# Editing a nanobody against phosphoribosyl-ATP pyrophosphatase

The target was phosphoribosyl-ATP pyrophosphatase from Deferribacterales: MNVEIIEKLVEVVRERKANPSDNSYTCQLLNGGSNKIIKKLGEENAELIKAILTEDDKDVAGETADLLYHLIVALEFRNVQFEDVLGVLQERFGKSGIRK

The starting nanobody, numbered sequentially along its chain, was: EVQLLESGGGEVQPGGSLRLSCAASGFTFSKFWMSWYRQAPGKQREWVSTIPKDGDTQYAESVKGRFTISRDNAKNTLYLQMSSLRAEDTAVYYCAAILVFGGDFDLTDPALANYWGQGTLVTVKP

Predicted structure:
């Protein structure tokens, strides 16, 4: 499993935040602020749930990709590093399951 | 088989209005972002407006406030309501369908389109 594309996606979002372009979709999300980003997260989450319940594997993969991208945008908007999310996952890995 | 069929073009006086339609078939319309582009004689095809599958409409600066994009997913139809038309709006107008899977993209780039219509001519008289 190659996750390099996730790193590249994070870097693209960071680049757009640092060097805005009027035509970039990422820039339009970031400029729209928390209300636009939160609305998009809700919409993409609902589409993924619908796809899991009623649609084929290709649609599930597509809606998952859409949600993941918008999550990365939201993290960068809030200045939460994606690496910190990975750190949380890594710390939980190998434990007997429950954290407090 | 995918088809996008534009209609509603014609001649109009300056300041007039037209409504363009694009009837779609052969794909799941509700999953696609839909766009209008236009091409004036001797010019490159330019982005006019986009309506996401689930979201906020986007407009080129030159048409903002004068054009309204909309869609009817039950009828598989995209619309462009044009008002306050000017001579510089004279062009062939194209319907485009774009399947977007997560990631950044240039909203105005015609290379994004998976499918194109044949176009409908709008002429705004001098």
């Amino acid at each position: 499993m190659n996750v390099e594309i996730i790193e590249k996606l994070v870097e693209v979002v960071r680049e757009r935040k640092a060097n805005p372009s009027d035509n970039s979709y990422t820039c339009q999300l970031l400029n729209g602020g928390s209300n636009k980003i939160i609305k998009k997260l809700g919409e993409e989450n609902a589409e993924l749930i619908k796809a899991i319940l009623t649609e084929d594997d290709k649609d599930v993969a597509g809606e998952t990709a859409d949600l993941l991208y918008h999550l990365i945008v939201a993290l960068e908007f809030r200045n939460v590093q994606f690496e910190d999310v990975l750190g949380v996952l890594q710390e939980r890995f190998g434990k007997s399951g429950i954290r407090k | 088989e995918v088809q996008l069929l534009e209609s509603g073009g014609g001649e109009v006086q300056p300041g007039g209005s037209l409504r363009l339609s694009c009837a779609a078939s052969g794909f799941t319309f509700s999953k696609f972002w839909m766009s209008w582009y236009r091409q004036a004689p001797g010019k490159q095809r330019e982005w006019v407006s986009t309506i996401p599958k689930d979201g906020d409409t986007q407009y080129a600066e030159s048409v903002k406030g004068r054009f309204t994009i909309s869609r009817d997913n039950a009828k598989n139809t995209l619309y462009l309501q044009m008002s306050s038309l000017r001579a510089e709006d004279t062009a062939v107008y194209y319907c485009a369908a774009i399947l977007v899977f997560g990631g950044d993209f240039d909203l105005t780039d015609p290379a994004l389109a998976n499918y194109w219509g044949q176009g409908t001519l709008v002429t705004v008289k001098p």

All structures and binding effects here were computed rather than measured.

The first trial made the edit G102R in the binder's CDR3 loop, where the backbone of Gly102 hydrogen-bonded to the target's Asp66. Predicted binding worsened, and the starting design remained the parent sequence. The variant could not be placed reliably on the target, perhaps because arginine found no room against the helix carrying Asp66.

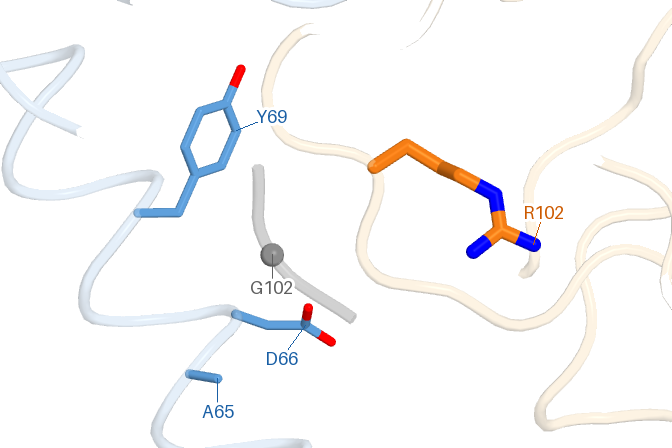
G102R laid onto the earlier pose, with the old residue in gray, the new one in orange and the target's Ala65, Asp66 and Tyr69 in blue. Each close-up shows one of several predicted models, with close polar atoms joined by dashes; the text goes by what most predictions agree on, which may be fewer bonds.

D104T changed a CDR3 aspartate that formed a salt bridge with the target's Arg16 and hydrogen bonds along its Ser24, Tyr25 and Thr26. Relative to the parent sequence, the edit was predicted to be detrimental. No dependable pose emerged, but a shorter, uncharged threonine probably could not sustain that network.

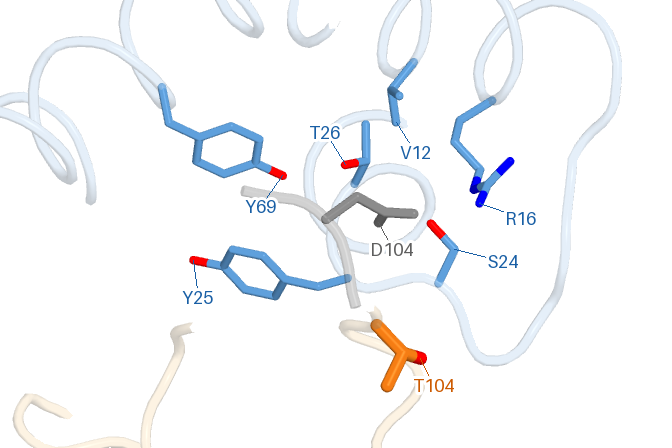
D104T laid onto the earlier pose, near the target's Arg16, Ser24, Tyr25 and Thr26.

F101R replaced a CDR3 phenylalanine that rested against the target's Gly62. With this edit, binding was expected to strengthen, and the variant became the parent sequence. Arg101 kept the packing and added salt bridges to the target's Asp59 and Glu63. A long, positive side chain seemed to suit this acidic helix better than an aromatic ring.

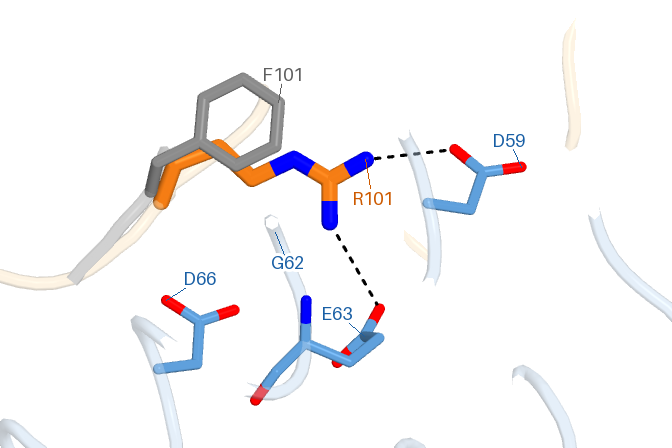
F101R beside the target's Asp59, Gly62, Glu63 and Asp66.

G102S returned to the glycine whose backbone bonded to the target's Asp66. The modelled interaction suffered. Ser102 kept that bond and touched the target's Ala65. Elsewhere, the binder's Asp104 gained packing against target Val12, while its Leu107 slipped off target Tyr25. Even a small side chain may have displaced the loop.

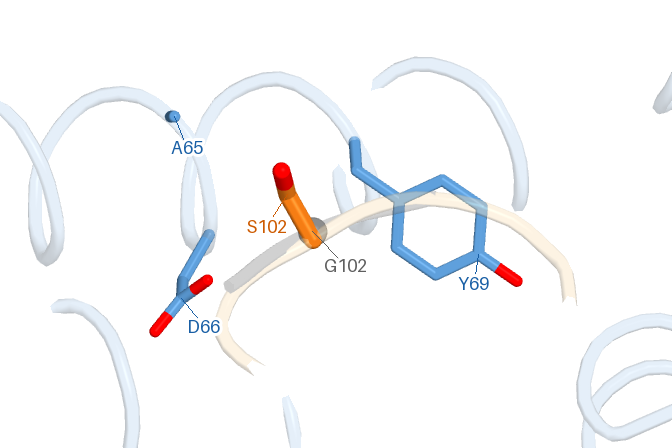
G102S beside the target's Ala65, Asp66 and Tyr69.

V100G removed a CDR3 side chain that only grazed the target's Asp66. The computed verdict was weaker binding. Gly100 made equally little contact, and although Asp104 again reached target Val12, the binder's Arg101 and Leu107 lost their packing against target Gly62 and Tyr25, respectively. Valine may have braced the loop in a way that flexible glycine could not.

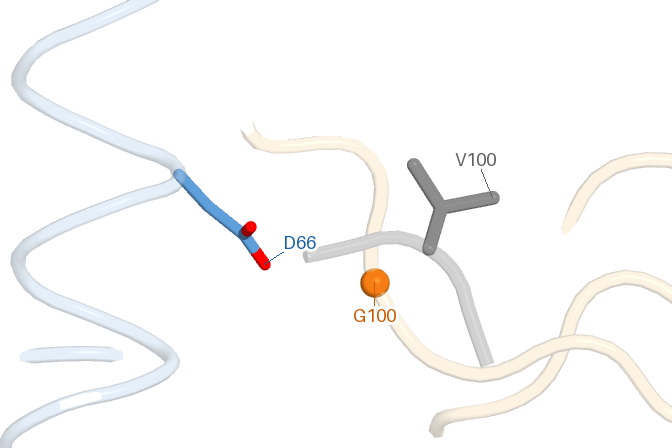
V100G near the target's Asp66.

D54P altered a CDR2 aspartate that paired with the target's Lys40 while lying against its like-charged Glu43 and near Glu44. The edit was judged likely to harm predicted binding. Pro54 made no lasting contact. The binder's Asp56 took over the bridge to Lys40, and its Lys53 lost one to Glu44. Proline may have both withdrawn a contact and constrained the turn.

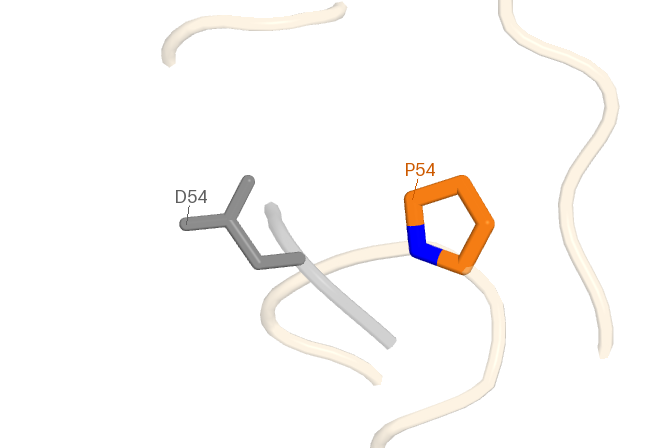
D54P, with the earlier binder laid onto the new pose.

K31H, in CDR1, replaced a lysine that formed salt bridges with the target's Glu55 and Glu63. Binding was expected to persist about unchanged, and the parent sequence kept lysine. His31 hydrogen-bonded to the target's Glu55 and Asp59 and leaned on the latter, which plausibly made up for the lost charge pairs.

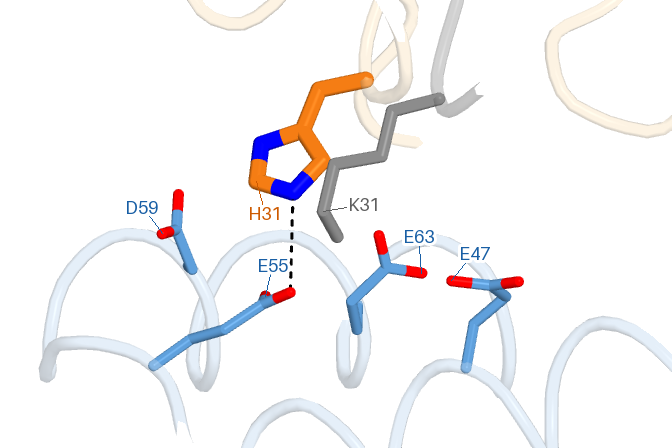
K31H among the target's Glu47, Glu55, Asp59 and Glu63.

F105R changed a CDR3 phenylalanine that lay against the target's Tyr25 and shared a backbone hydrogen bond with it. The predicted interaction suffered. Arg105 preserved the backbone bond but lost the packing, suggesting that contact between the aromatic side chains mattered in itself.

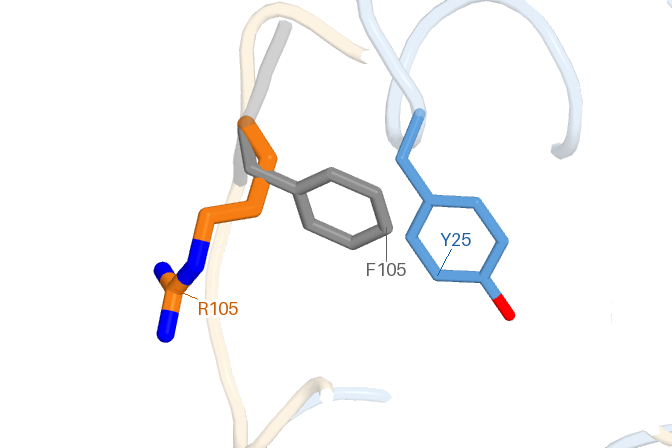
F105R beside the target's Tyr25.

D54R reversed the charge of the CDR2 aspartate that sat among the target's Lys40, Glu43 and Glu44. Predicted binding held steady, and the edit was not kept. Arg54 lay along the target's Glu43 and Glu47 and formed a salt bridge with the latter. The binder's Lys31 gained contact with target Asp59, while its Lys53 lost the bridge to Glu44. This mixed patch apparently offered a partner for either charge, which proline could not use.

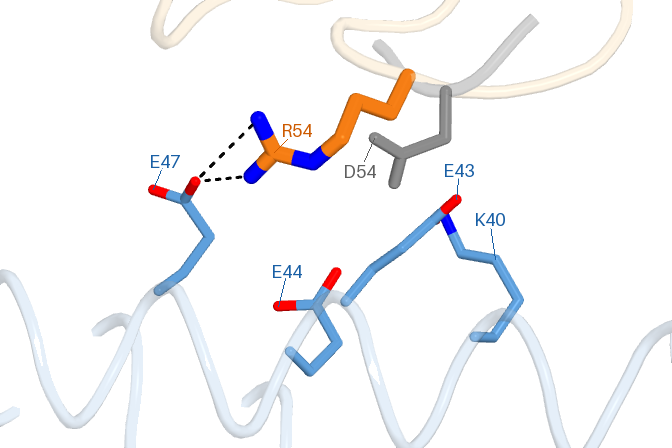
D54R among the target's Lys40, Glu43, Glu44 and Glu47.

K53N replaced the neighbouring CDR2 lysine, which paired with the target's Glu44. The edit was predicted to be roughly neutral, leaving the parent sequence as it was. Asn53 had no consistent partner, and the binder's Lys31 and Asp54 also lost their salt bridges. New packing of its Trp33 against target Gln28 and its Val100 against target Tyr25 may have compensated, though the contacts did not clearly explain the tie.

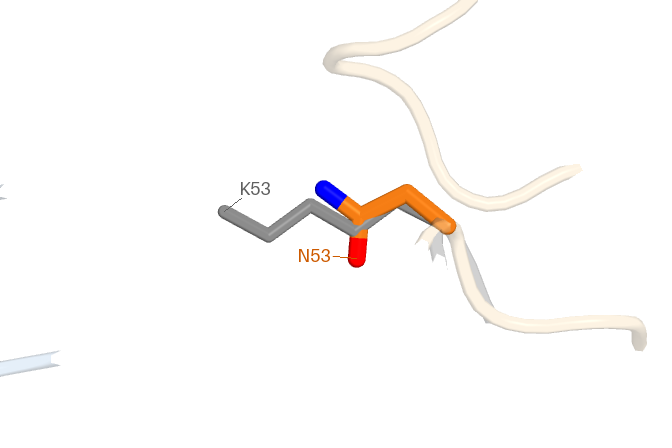
K53N, with the earlier binder laid onto the new pose.

P52E put an acid at a CDR2 position where proline had no stable contact with the target. With this edit, binding was expected to strengthen, and it joined F101R in the parent sequence. Glu52 formed a salt bridge with the target's Lys40, as did the binder's Asp56. The binder's Asp54 no longer sat near target Glu44, and its Asp104 reached target Val12, although its Gln58 lost a hydrogen bond to target Gln28. Better charge matching around Lys40 was the likely benefit.

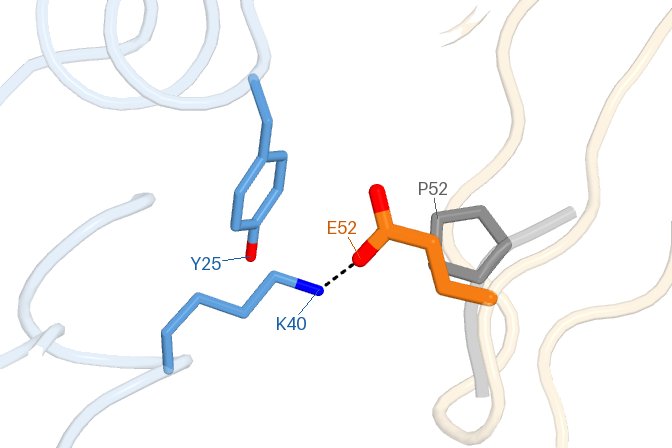
P52E near the target's Tyr25 and Lys40.

G103M added a long side chain at a CDR3 glycine that lightly brushed the target's Leu9, Tyr25 and Tyr69. The computed interaction suffered. Methionine engaged those residues no more closely. The binder's Glu52 gained a bridge to target Lys36, but its Lys31 and Lys53 lost theirs to target Glu63 and Asp66, respectively. The bulk may have nudged the binder off the acidic helix.

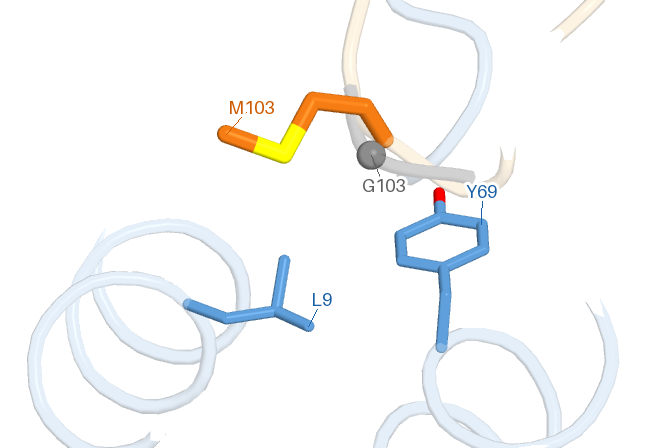
G103M near the target's Leu9 and Tyr69.

G102S was tried again, now with Glu52 present and the glycine backbone still bonded to the target's Asp66. Predicted binding worsened. Ser102 pressed against the target's Ala65 and Asp66 and hydrogen-bonded to Asp66, but the binder's Lys31 and Lys53 both lost target Glu63, and Lys53 lost Asp66 too. The local gains apparently came at the expense of surrounding salt bridges.

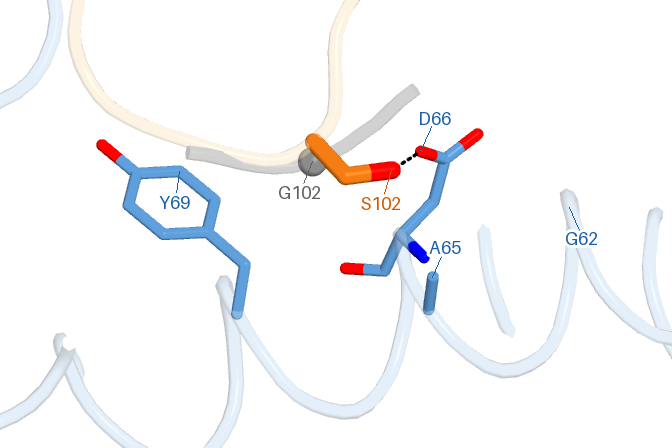
G102S beside the target's Gly62, Ala65, Asp66 and Tyr69.

R101P replaced the CDR3 arginine that bridged to the target's Asp59 and Glu63 and covered its Gly62. Relative to the parent sequence, the edit was predicted to be detrimental. Pro101 held none of these contacts, the binder's Gly102 lost its bond to target Asp66, and its Asp104 left target Val12. Proline probably distorted the loop as well as removing the charge.

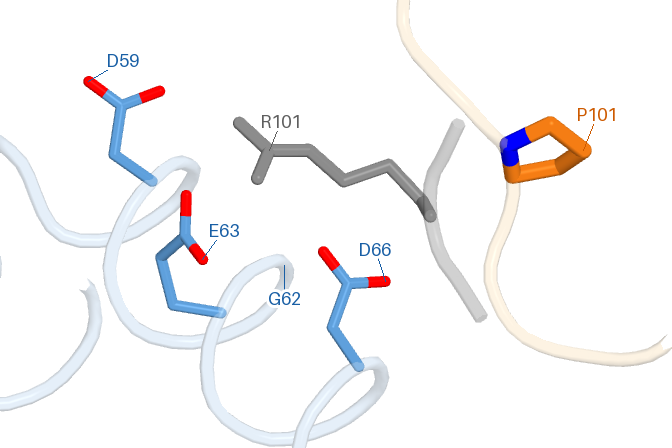
R101P beside the target's Asp59, Gly62, Glu63 and Asp66.

L107I changed a CDR3 leucine that nestled against the target's Asn23, Tyr25 and Gln28, with a backbone hydrogen bond to Asn23. Binding was expected to strengthen, and the edit entered the parent sequence. Ile107 had the same partners, so the contacts did not explain the gain. Branching closer to the backbone may have steadied the loop or refined the fit.

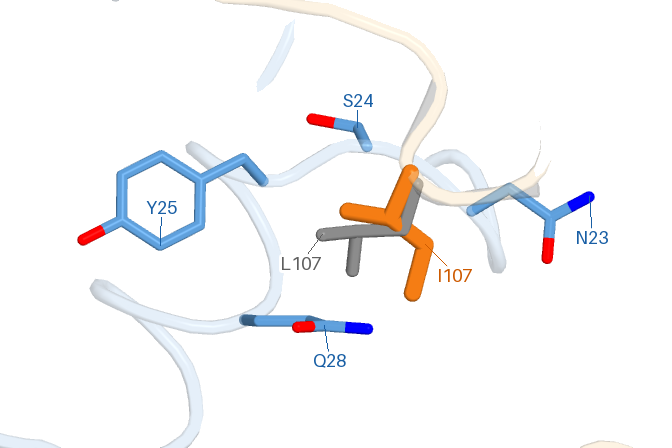
L107I beside the target's Asn23, Ser24, Tyr25 and Gln28.

N114D added a negative charge near the end of CDR3, where asparagine had no regular contact with the target. The modelled interaction was essentially unaffected, and the edit was not carried forward. Asp114 likewise found no partner, which probably explained the indifference.

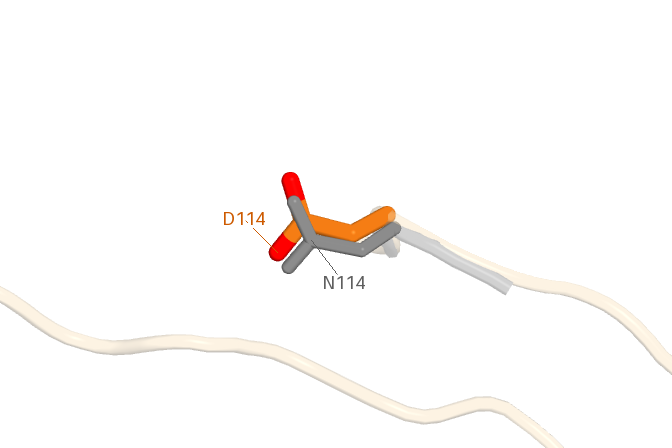
N114D in the binder's CDR3.

The best design combined P52E+F101R+L107I. Its predicted binding was far better than that of the start, with moderate confidence in the modelled interface. Its sequence was: EVQLLESGGGEVQPGGSLRLSCAASGFTFSKFWMSWYRQAPGKQREWVSTIEKDGDTQYAESVKGRFTISRDNAKNTLYLQMSSLRAEDTAVYYCAAILVRGGDFDITDPALANYWGQGTLVTVKP

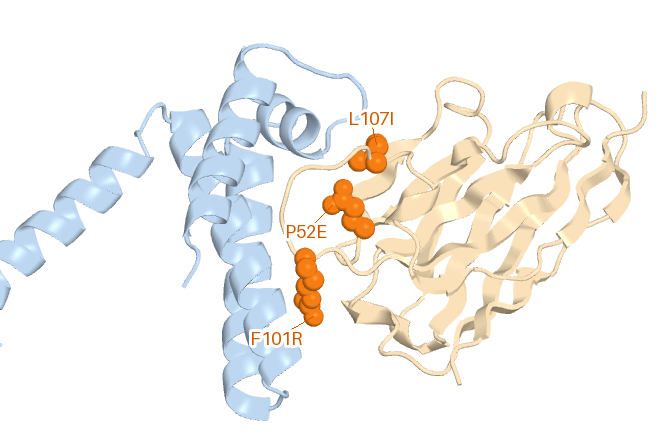
The whole complex, with the target in pale blue, the binder in pale orange and the side chains of P52E+F101R+L107I as orange spheres.

The predictions favored a binder that matched the target's charged helices. Arginine at binder position 101 suited the target's Asp59, Glu63 and Asp66, while glutamate at 52, supported by the binder's Asp54 and Asp56, faced the target's lysines around Lys40. Around the target's Asn23 to Gln28, they favored a CDR3 with aspartate at 104 for the hydrogen bonds and the bridge to target Arg16, phenylalanine at 105 against target Tyr25, and isoleucine at 107.

Binder positions 31, 53 and 114 tolerated the edits tried, and 54 accepted either charge. The predictions argued against adding side chains at the binder's Gly102 or Gly103, trimming its Val100 to glycine, giving up the charge at 104 or the ring at 105, and placing proline at 54 or 101.